# Mutating a minibinder against acyl-coenzyme A thioesterase 13

The target was acyl-coenzyme A thioesterase 13 from Rhamnaceae.

Target sequence: MEGQLAREANKRIENVSKGVDGTKLEALAVEGLRVVHAQKGLLRCRFLISNAVSDQRGNWYVGAITTLMDDLAAFATYSSTGLVNATVSLNISYYSTAKIQEEVDIEAKVVAEMGKLTSVVVEVKRTDNGKLIALGRQWMTSIKNQSGQ

Starting binder: GLTRREALQQLQFNALPPFDDALVEADAAGEDELMEVSIRVIDDDEEAETITFEVEVKVVGKVVSKEVYTFDLS

Co-folded model of the target and the binder:
């Protein structure tokens, strides 16, 4: 993978999924996530949709998709700014869904930095054919180096 | 209380609608976009230790809900 940033991203994802870091809801959302590529301001991941994040019909939960996108945006922002950050706003368009045991590719990319604010675009596509599932844009703000307060 | 991150995650998991009706409605209408969700911080009160989010949901281009949620912070 892409050196030190990819190792750091994988370690953080592993810690979150194990409950060492983050929240229980977050751990659910990232179970099965792995980093494909990481560089300053850019994170690409692959995610295998598990039973834990799927509804009774086998569809990937809206809340799980949203949480995963927000998490990856936060990491991409951190990799660019070096600062702890919090979500100020989040706008996501959903175009299709995916089922349990399907894989998706997710890319979080910093597209602008304006003072304490960072703009991130997140794209979710099916691994098998590139069909768009969701596209998000969010603004993150740097905060003091504490637990997101 | 909750951290800001925990509050947002609870909102994301618990307050957002499922795709069910959006999938049917989008297919019937021939539309590409199923749903759009906007979440924004509209108040962050350090003294009261609260954070307030506004959540707007559109299904097939139409606003179907606009709700405000306030959480106590730790």
């Amino acid at each position: 993978m892409e050196g030190q940033l990819a190792r750091e991203a994988n370690k953080r994802i592993e810690n979150v999924s194990k409950g060492v870091d983050g929240t229980k809801l977050e751990a659910l959302a990232v179970e099965g996530l792995r980093v494909v590529h990481a560089q300053k301001g850019l994170l690409r991941c692959r995610f295998l949709i598990s039973n834990a994040v799927s509804d009774q019909r086998g569809n990937w939960y809206v809340g799980a998709i949203t949480t995963l996108m927000d998490d990856l945006a936060a990491f991409a922002t951190y990799s660019s700014t070096g600062l702890v950050n919090a979500t100020v706003s989040l706008n996501i368009s959903y175009y299709s869904t995916a089922k349990i045991q399907e894989e998706v590719d997710i890319e979080a990319k910093v597209v602008a930095e304006m003072g304490k604010l960072t703009s991130v675009v997140v794209e979710v596509k099916r691994t098998d054919n590139g069909k768009l599932i969701a596209l998000g844009r969010q603004w993150m703000t740097s905060i003091k180096n504490q637990s997101g307060q | 209380g909750l951290t800001r991150r925990e509050a947002l995650q609870q909102l994301q998991f618990n307050a957002l609608p499922p795709f069910d009706d959006a999938l049917v409605e989008a297919d019937a209408a021939g539309e590409d976009e199923l749903m759009e969700v906007s979440i924004r911080v509209i108040d962050d009160d350090e003294e009261a230790e609260t954070i307030t989010f506004e959540v707007e949901v559109k299904v097939v281009g139409k606003v179907v809900s606009k709700e405000v949620y306030t959480f106590d912070l730790s």

All structures here were predicted by computer, and each outcome was calculated from the modelled interface rather than measured.

## 1. Positions 9 and 35

The starting binder, serving as the reference, received Q to H at position 9 and M to Q at position 35. In its first helix, Q9 had hydrogen-bonded to target T23 and touched E26. In its first strand, M35 had packed and paired backbones with target Y94.

Predicted binding was about the same, so the reference stayed. H9 added contacts with target L25, T67 and D71, to no evident benefit. Q35 kept methionine's contacts, perhaps because it is similarly long and flexible.

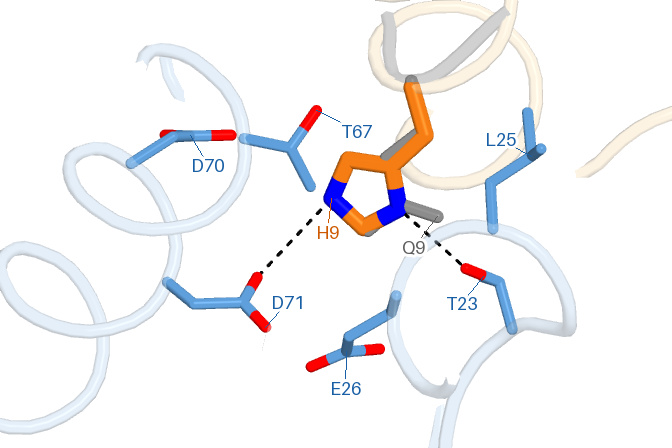
Q to H at position 9, with the old side chain gray, the new one orange and target residues, including T23, E26 and D71, blue. Only one of the repeated predictions is pictured each time, with dashes for its possible hydrogen bonds; the text goes by what most predictions agree on, which may be fewer bonds.

## 2. Positions 10, 38 and 68

The mutations were Q to E at position 10, S to D at position 38 and V to E at position 68. Q10 had grazed target L25, S38 had hydrogen-bonded to target N91, and V68 had lacked a steady partner.

They were expected to make little difference and were dropped. D38 retained the bond to target N91, suggesting that either small polar residue could serve.

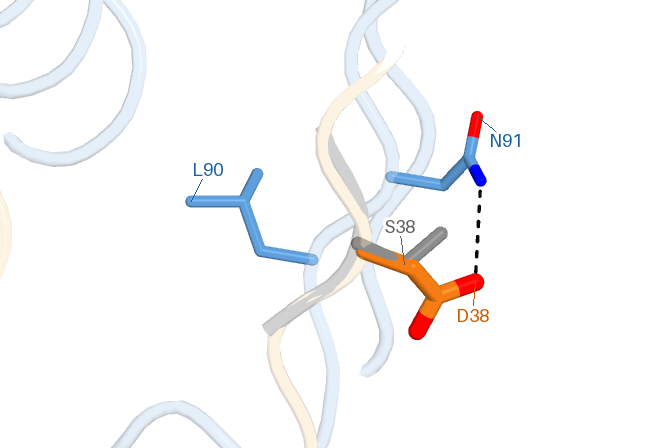
S to D at position 38, beside target L90 and N91.

## 3. Positions 4, 35 and 39

This mutant combined R to W at position 4, M to Y at position 35 and I to T at position 39. R4 had made no lasting contact, while strand residues M35 and I39 had rested against target Y94 and L90, respectively.

It was predicted to bind more weakly and was discarded. W4 reached target A86 and T87, but Y35 and T39 kept only their backbone bonds. Strand pairing probably needed side-chain packing to support it.

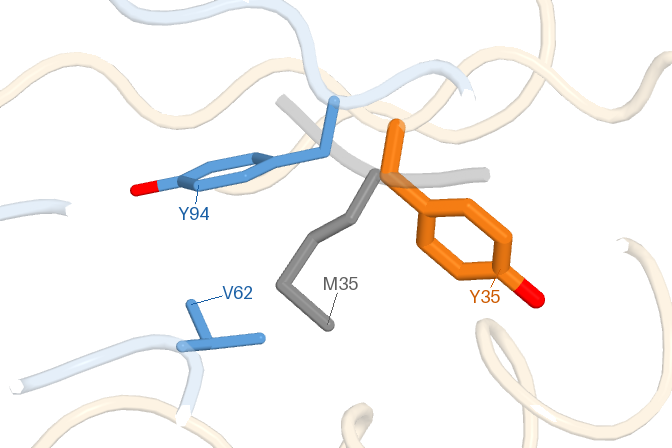
M to Y at position 35, with target V62 and Y94.

## 4. Positions 13, 16 and 40

Next came F to Q at position 13, L to R at position 16 and R to E at position 40. F13 had covered target L25, G63, A64 and T67. Loop residue L16 had touched target V62 and T66, and R40 target S89.

Predicted binding held level, and the reference stood. Q13 and E40 made only glancing contacts, but R16 and binder D20 reached target Y61, and D20 also engaged target V62. These gains may have offset the lost packing.

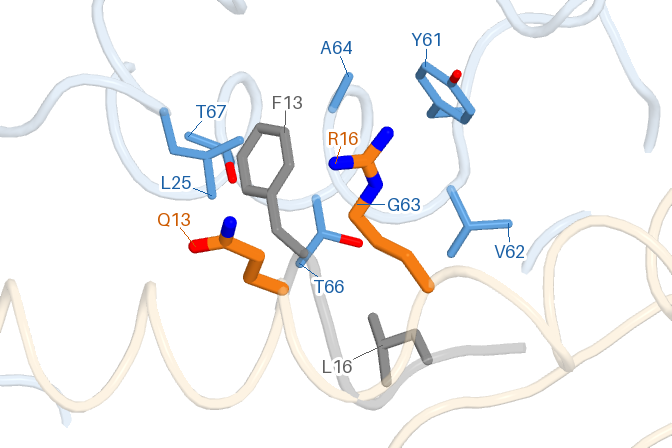
F to Q at position 13 and L to R at position 16, with target residues including L25, Y61, V62 and T66.

## 5. Positions 3, 4 and 19

The binder received T to Y at position 3, R to H at position 4 and F to S at position 19. T3 had brushed target S147, and R4 had no steady partner. F19, in the second helix, had nestled among target V62, I65, Y94 and T97.

The combination was expected to hurt and was not kept. Y3 found target I143 and H4 found target A86 and T87, but S19 lost contact and binder F13 shed some packing. Serine was probably too small and polar for the largely hydrophobic patch.

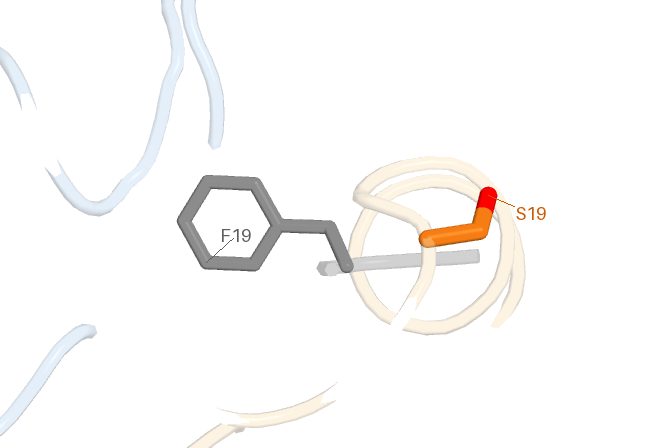
F to S at position 19, with the old binder overlaid on the new pose and no target residue near enough to draw.

## 6. Positions 4, 20 and 32

This mutant carried R to L at position 4, D to T at position 20 and D to F at position 32. R4 had lacked stable contacts, D20 had formed a salt bridge with target R57 near the like-charged target D55, and D32 had grazed target Y95.

With predicted binding essentially unchanged, the reference remained. L4 packed against target A86, F32 against target Y95, and T20 bonded to the backbone of target V62. Removing the charge at position 20 eliminated both an attraction and a repulsion, which may have cancelled.

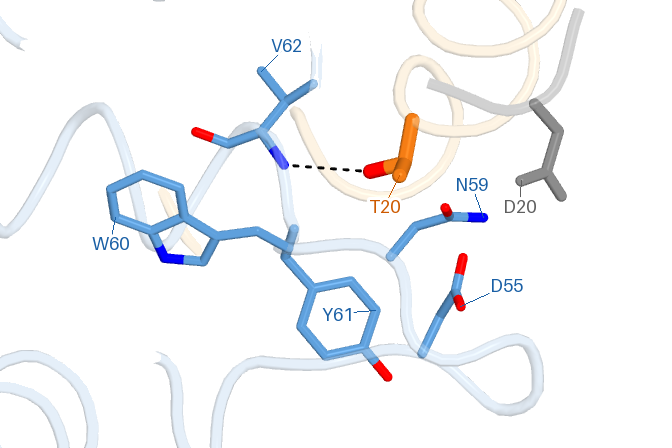
D to T at position 20, with the old binder overlaid on the new pose near target D55, Y61 and V62.

## 7. Positions 9 and 36

The mutations were Q to T at position 9 and E to D at position 36. Q9 had contacted target T23 and E26, and E36 had hydrogen-bonded to target N91.

The mutant was predicted to bind more tightly and became the reference. T9 packed against target L25 and E26, while D36 bonded to target S93. Binder D21 and D27 gained polar contacts with target R57 and S96, respectively. Shorter side chains may have allowed a closer fit, though neither mutation was tested alone.

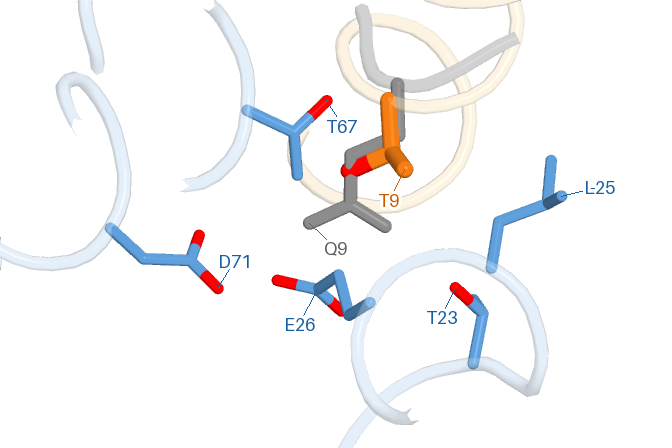
Q to T at position 9, near target T23, L25 and E26.

## 8. Positions 27, 35 and 37

Here D to H at position 27 joined M to S at position 35 and V to M at position 37. D27 had bonded to target S96 and T97 and formed a salt bridge with target K131. M35 had packed against target V62 and Y94, and V37 against that same tyrosine.

These mutations were predicted to diminish binding sharply and were dropped. H27 lost the polar bonds, S35 kept only backbone pairing, and M37 shifted to target L90 and I92. Binder F19 also lost packing, so uncovering target Y94 was a plausible cause.

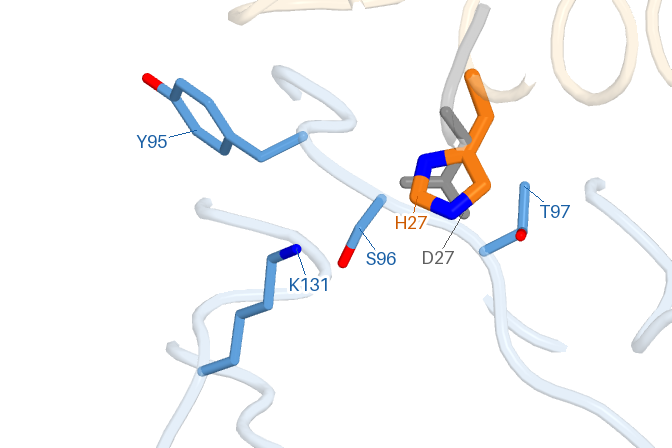
D to H at position 27, with target Y95, S96, T97 and K131.

## 9. Positions 10, 31 and 36

This mutant had Q to I at position 10, E to A at position 31 and D to A at position 36. Q10 had skimmed target L25 and E31 target Y95, while D36 had hydrogen-bonded to target S93.

The set was predicted to boost binding and became the reference. The new side chains hardly met the target, so their contacts did not explain the gain. It may have been indirect: binder F19 regained target I65, and binder E33 packed against target S93. Binder D27 lost its contacts, suggesting they were dispensable.

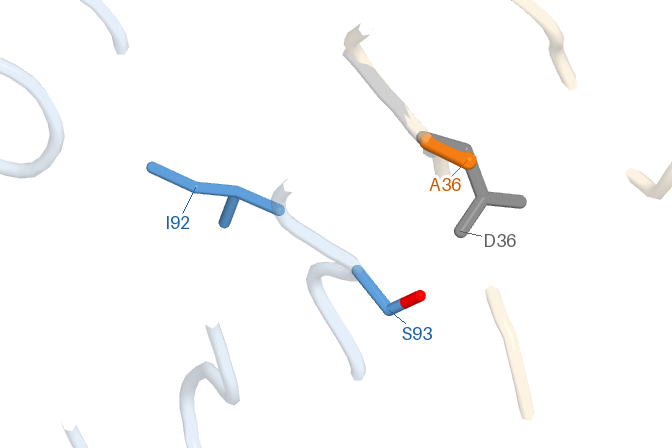
D to A at position 36, beside target I92 and S93.

## 10. Positions 27 and 69

The mutations were D to E at position 27 and Y to H at position 69. Neither old residue had steadily touched the target in the reference.

No appreciable change in binding was predicted, and neither was kept. Both replacements stayed off the interface, which probably explained the result.

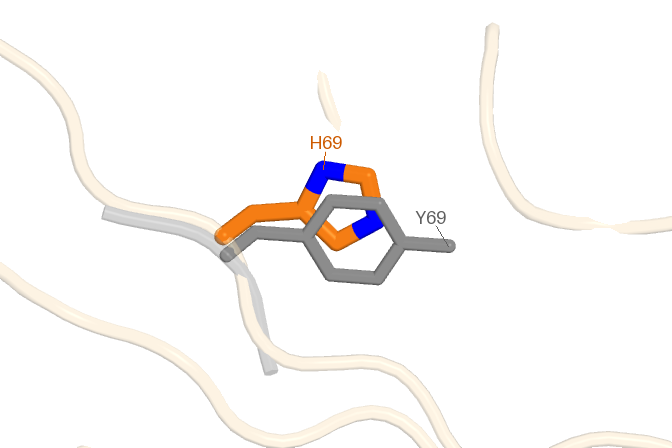
Y to H at position 69, with no target residue close enough to show.

## 11. Positions 27, 38 and 43

D to E at position 27 returned, with S to N at position 38 and D to E at position 43. Only S38 had held a steady contact, its hydrogen bond to target N91.

The mutant was predicted to bind about as well as the reference, which stayed. E27 and E43 found no partner and N38 lost the bond, implying that it contributed little.

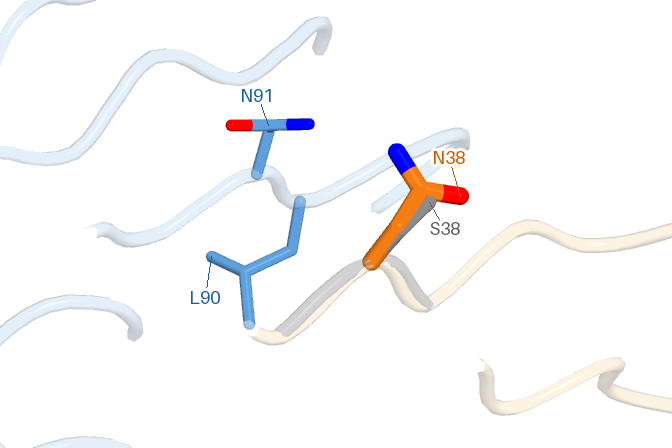
S to N at position 38, beside target L90 and N91.

## 12. Positions 4, 10 and 33

The binder received R to S at position 4, I to F at position 10 and E to D at position 33. R4 had touched target Q149, and I10 had grazed target L25. Loop residue E33 had bonded to target S93 and lain against target Y95.

Weaker binding was predicted, and the mutant was set aside. S4 lost contact, F10 remained peripheral, and D33 only brushed target Y94 and Y95. Aspartate may have been too short to reproduce glutamate's interactions.

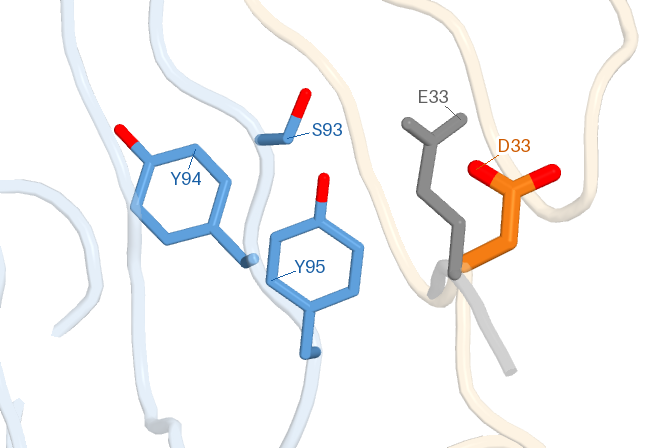
E to D at position 33, with target S93, Y94 and Y95.

## 13. Positions 16, 32 and 36

This mutant combined L to A at position 16, D to E at position 32 and A to L at position 36. L16 had packed against target V62 and T66. D32 had skimmed target Y95, and A36 target I92 through Y94.

It was predicted to bind much more weakly and was rejected. E32 stayed marginal and L36 reached target S93, but A16 lost contact. Losing leucine's reach was a likely cause, though bulk at position 36 could have contributed.

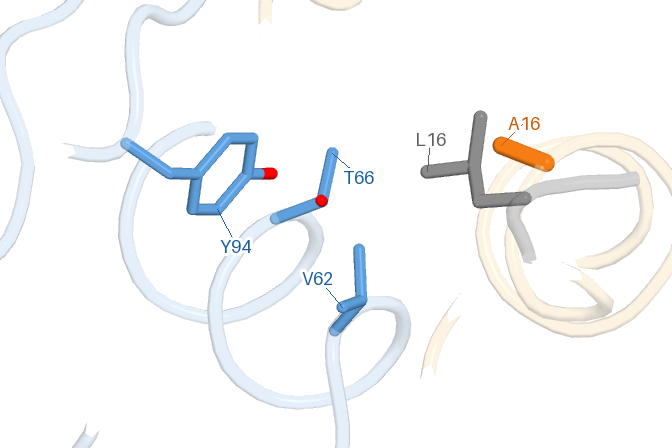
L to A at position 16, with target V62, T66 and Y94.

## 14. Positions 33, 35 and 40

The mutations were E to S at position 33, M to I at position 35 and R to N at position 40. E33 had engaged target S93 and Y95, and M35 target Y94, while R40 had grazed target V88 and S89.

Together they were expected to hurt greatly, so none was kept. S33 lost target S93, whereas I35 and N40 preserved the old contacts. Binder L34 lost packing against target Y94 and S96. A shorter residue at 33 and a branched one at 35 may have unsettled the strand's beginning.

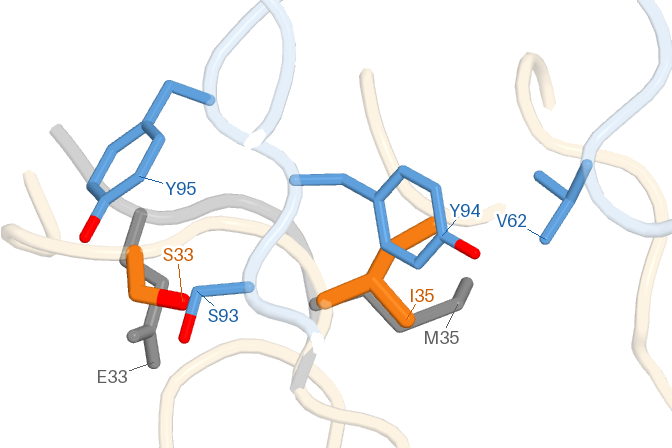
M to I at position 35 and E to S at position 33, with target V62, S93, Y94 and Y95.

## 15. Positions 49 and 67

E to G at position 49 was paired with E to K at position 67. These glutamates, in the binder's second and third strands, had made no stable target contact.

Predicted binding scarcely moved, leaving the reference in place. Some contacts shifted elsewhere, but both new residues were apparently too remote to matter.

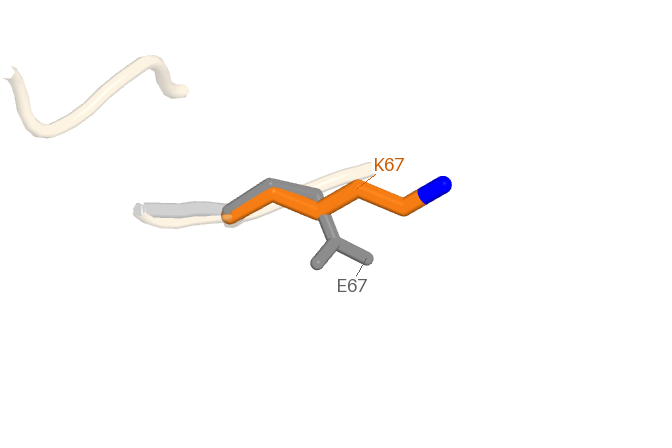
E to K at position 67, with no target residue within drawing range.

## 16. Positions 3 and 16

This mutant carried T to I at position 3 and L to T at position 16. T3 had brushed target S147, and L16 had spanned target V62 and T66.

The pair was predicted to diminish binding substantially and was dropped. I3 had no steady partner, and T16 kept target V62 but lost T66. Since T3 had been peripheral, the likelier cause was that threonine, like alanine, lacked the reach of leucine or arginine at position 16.

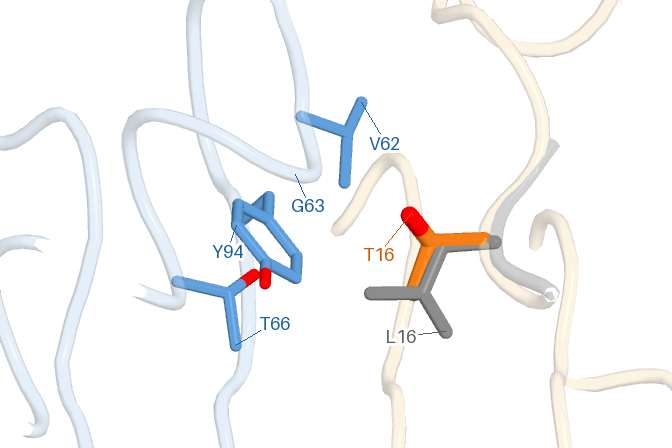
L to T at position 16, with target V62, G63, T66 and Y94.

## 17. Positions 5 and 12

The first helix received R to Y at position 5 and Q to T at position 12. R5 had formed salt bridges with target E26 and D71. Q12 had touched target T66 and hydrogen-bonded to target T67 and D70.

The mutant was predicted to bind more weakly and was not retained. Y5 still touched target E26 but formed no salt bridges, and T12 lost the bond to target D70. This acidic patch probably favored positive charge and long hydrogen-bond donors.

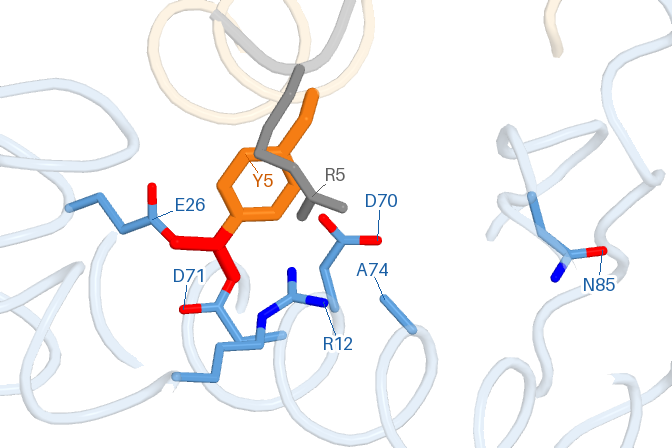
R to Y at position 5, with target residues including E26, D70 and D71.

## 18. Positions 9 and 32

The mutations were T to D at position 9 and D to G at position 32. T9 had rested against target L25 and E26, and D32 had grazed target Y95.

They were expected to hurt, and the reference was kept. D9 bonded to target T23 but placed negative charge beside target E26, while G32 remained marginal. Repulsion was a plausible cause, although glycine may also have loosened the loop.

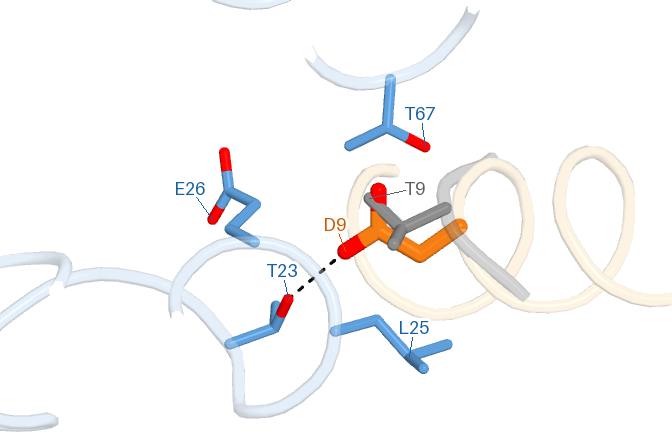
T to D at position 9, with target T23, L25, E26 and T67.

## The resulting binder and what the predictions favor

The best design overall was mutant 9: GLTRREALTILQFNALPPFDDALVEADAAGADELMAVSIRVIDDDEEAETITFEVEVKVVGKVVSKEVYTFDLS

Predicted to bind more tightly than the start, with a confidently modelled interface, it carried Q to T at position 9, Q to I at position 10, E to A at position 31 and E to A at position 36.

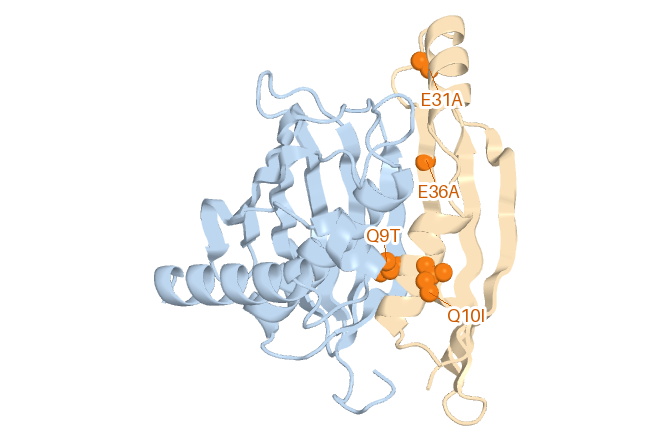
The final complex, with the target pale blue, the binder pale orange and side chains that differ from the start as orange spheres.

Because mutations came in groups, individual preferences remained inferences. Against the target's helices, the predictions favored a positive residue at binder position 5, a long hydrogen-bond donor at 12 and a compact, uncharged residue at 9. They also favored leucine's reach at 16 and a large hydrophobic ring at 19. Binder F13 packed broadly, although its replacement was tolerated alongside arginine at 16.

Along the target's strand, the favored binder paired backbones through L34, M35, V37, I39 and V41, supported by hydrophobic packing, especially around target Y94. Glutamate suited position 33, a long unbranched side chain suited 35, and a small one suited 36.

Overall, the predictions favored trimming positions 9 and 36 while avoiding short side chains at 16, 19 and 33, small, branched or aromatic ones at 35, loss of positive charge at 5, and negative charge at 9.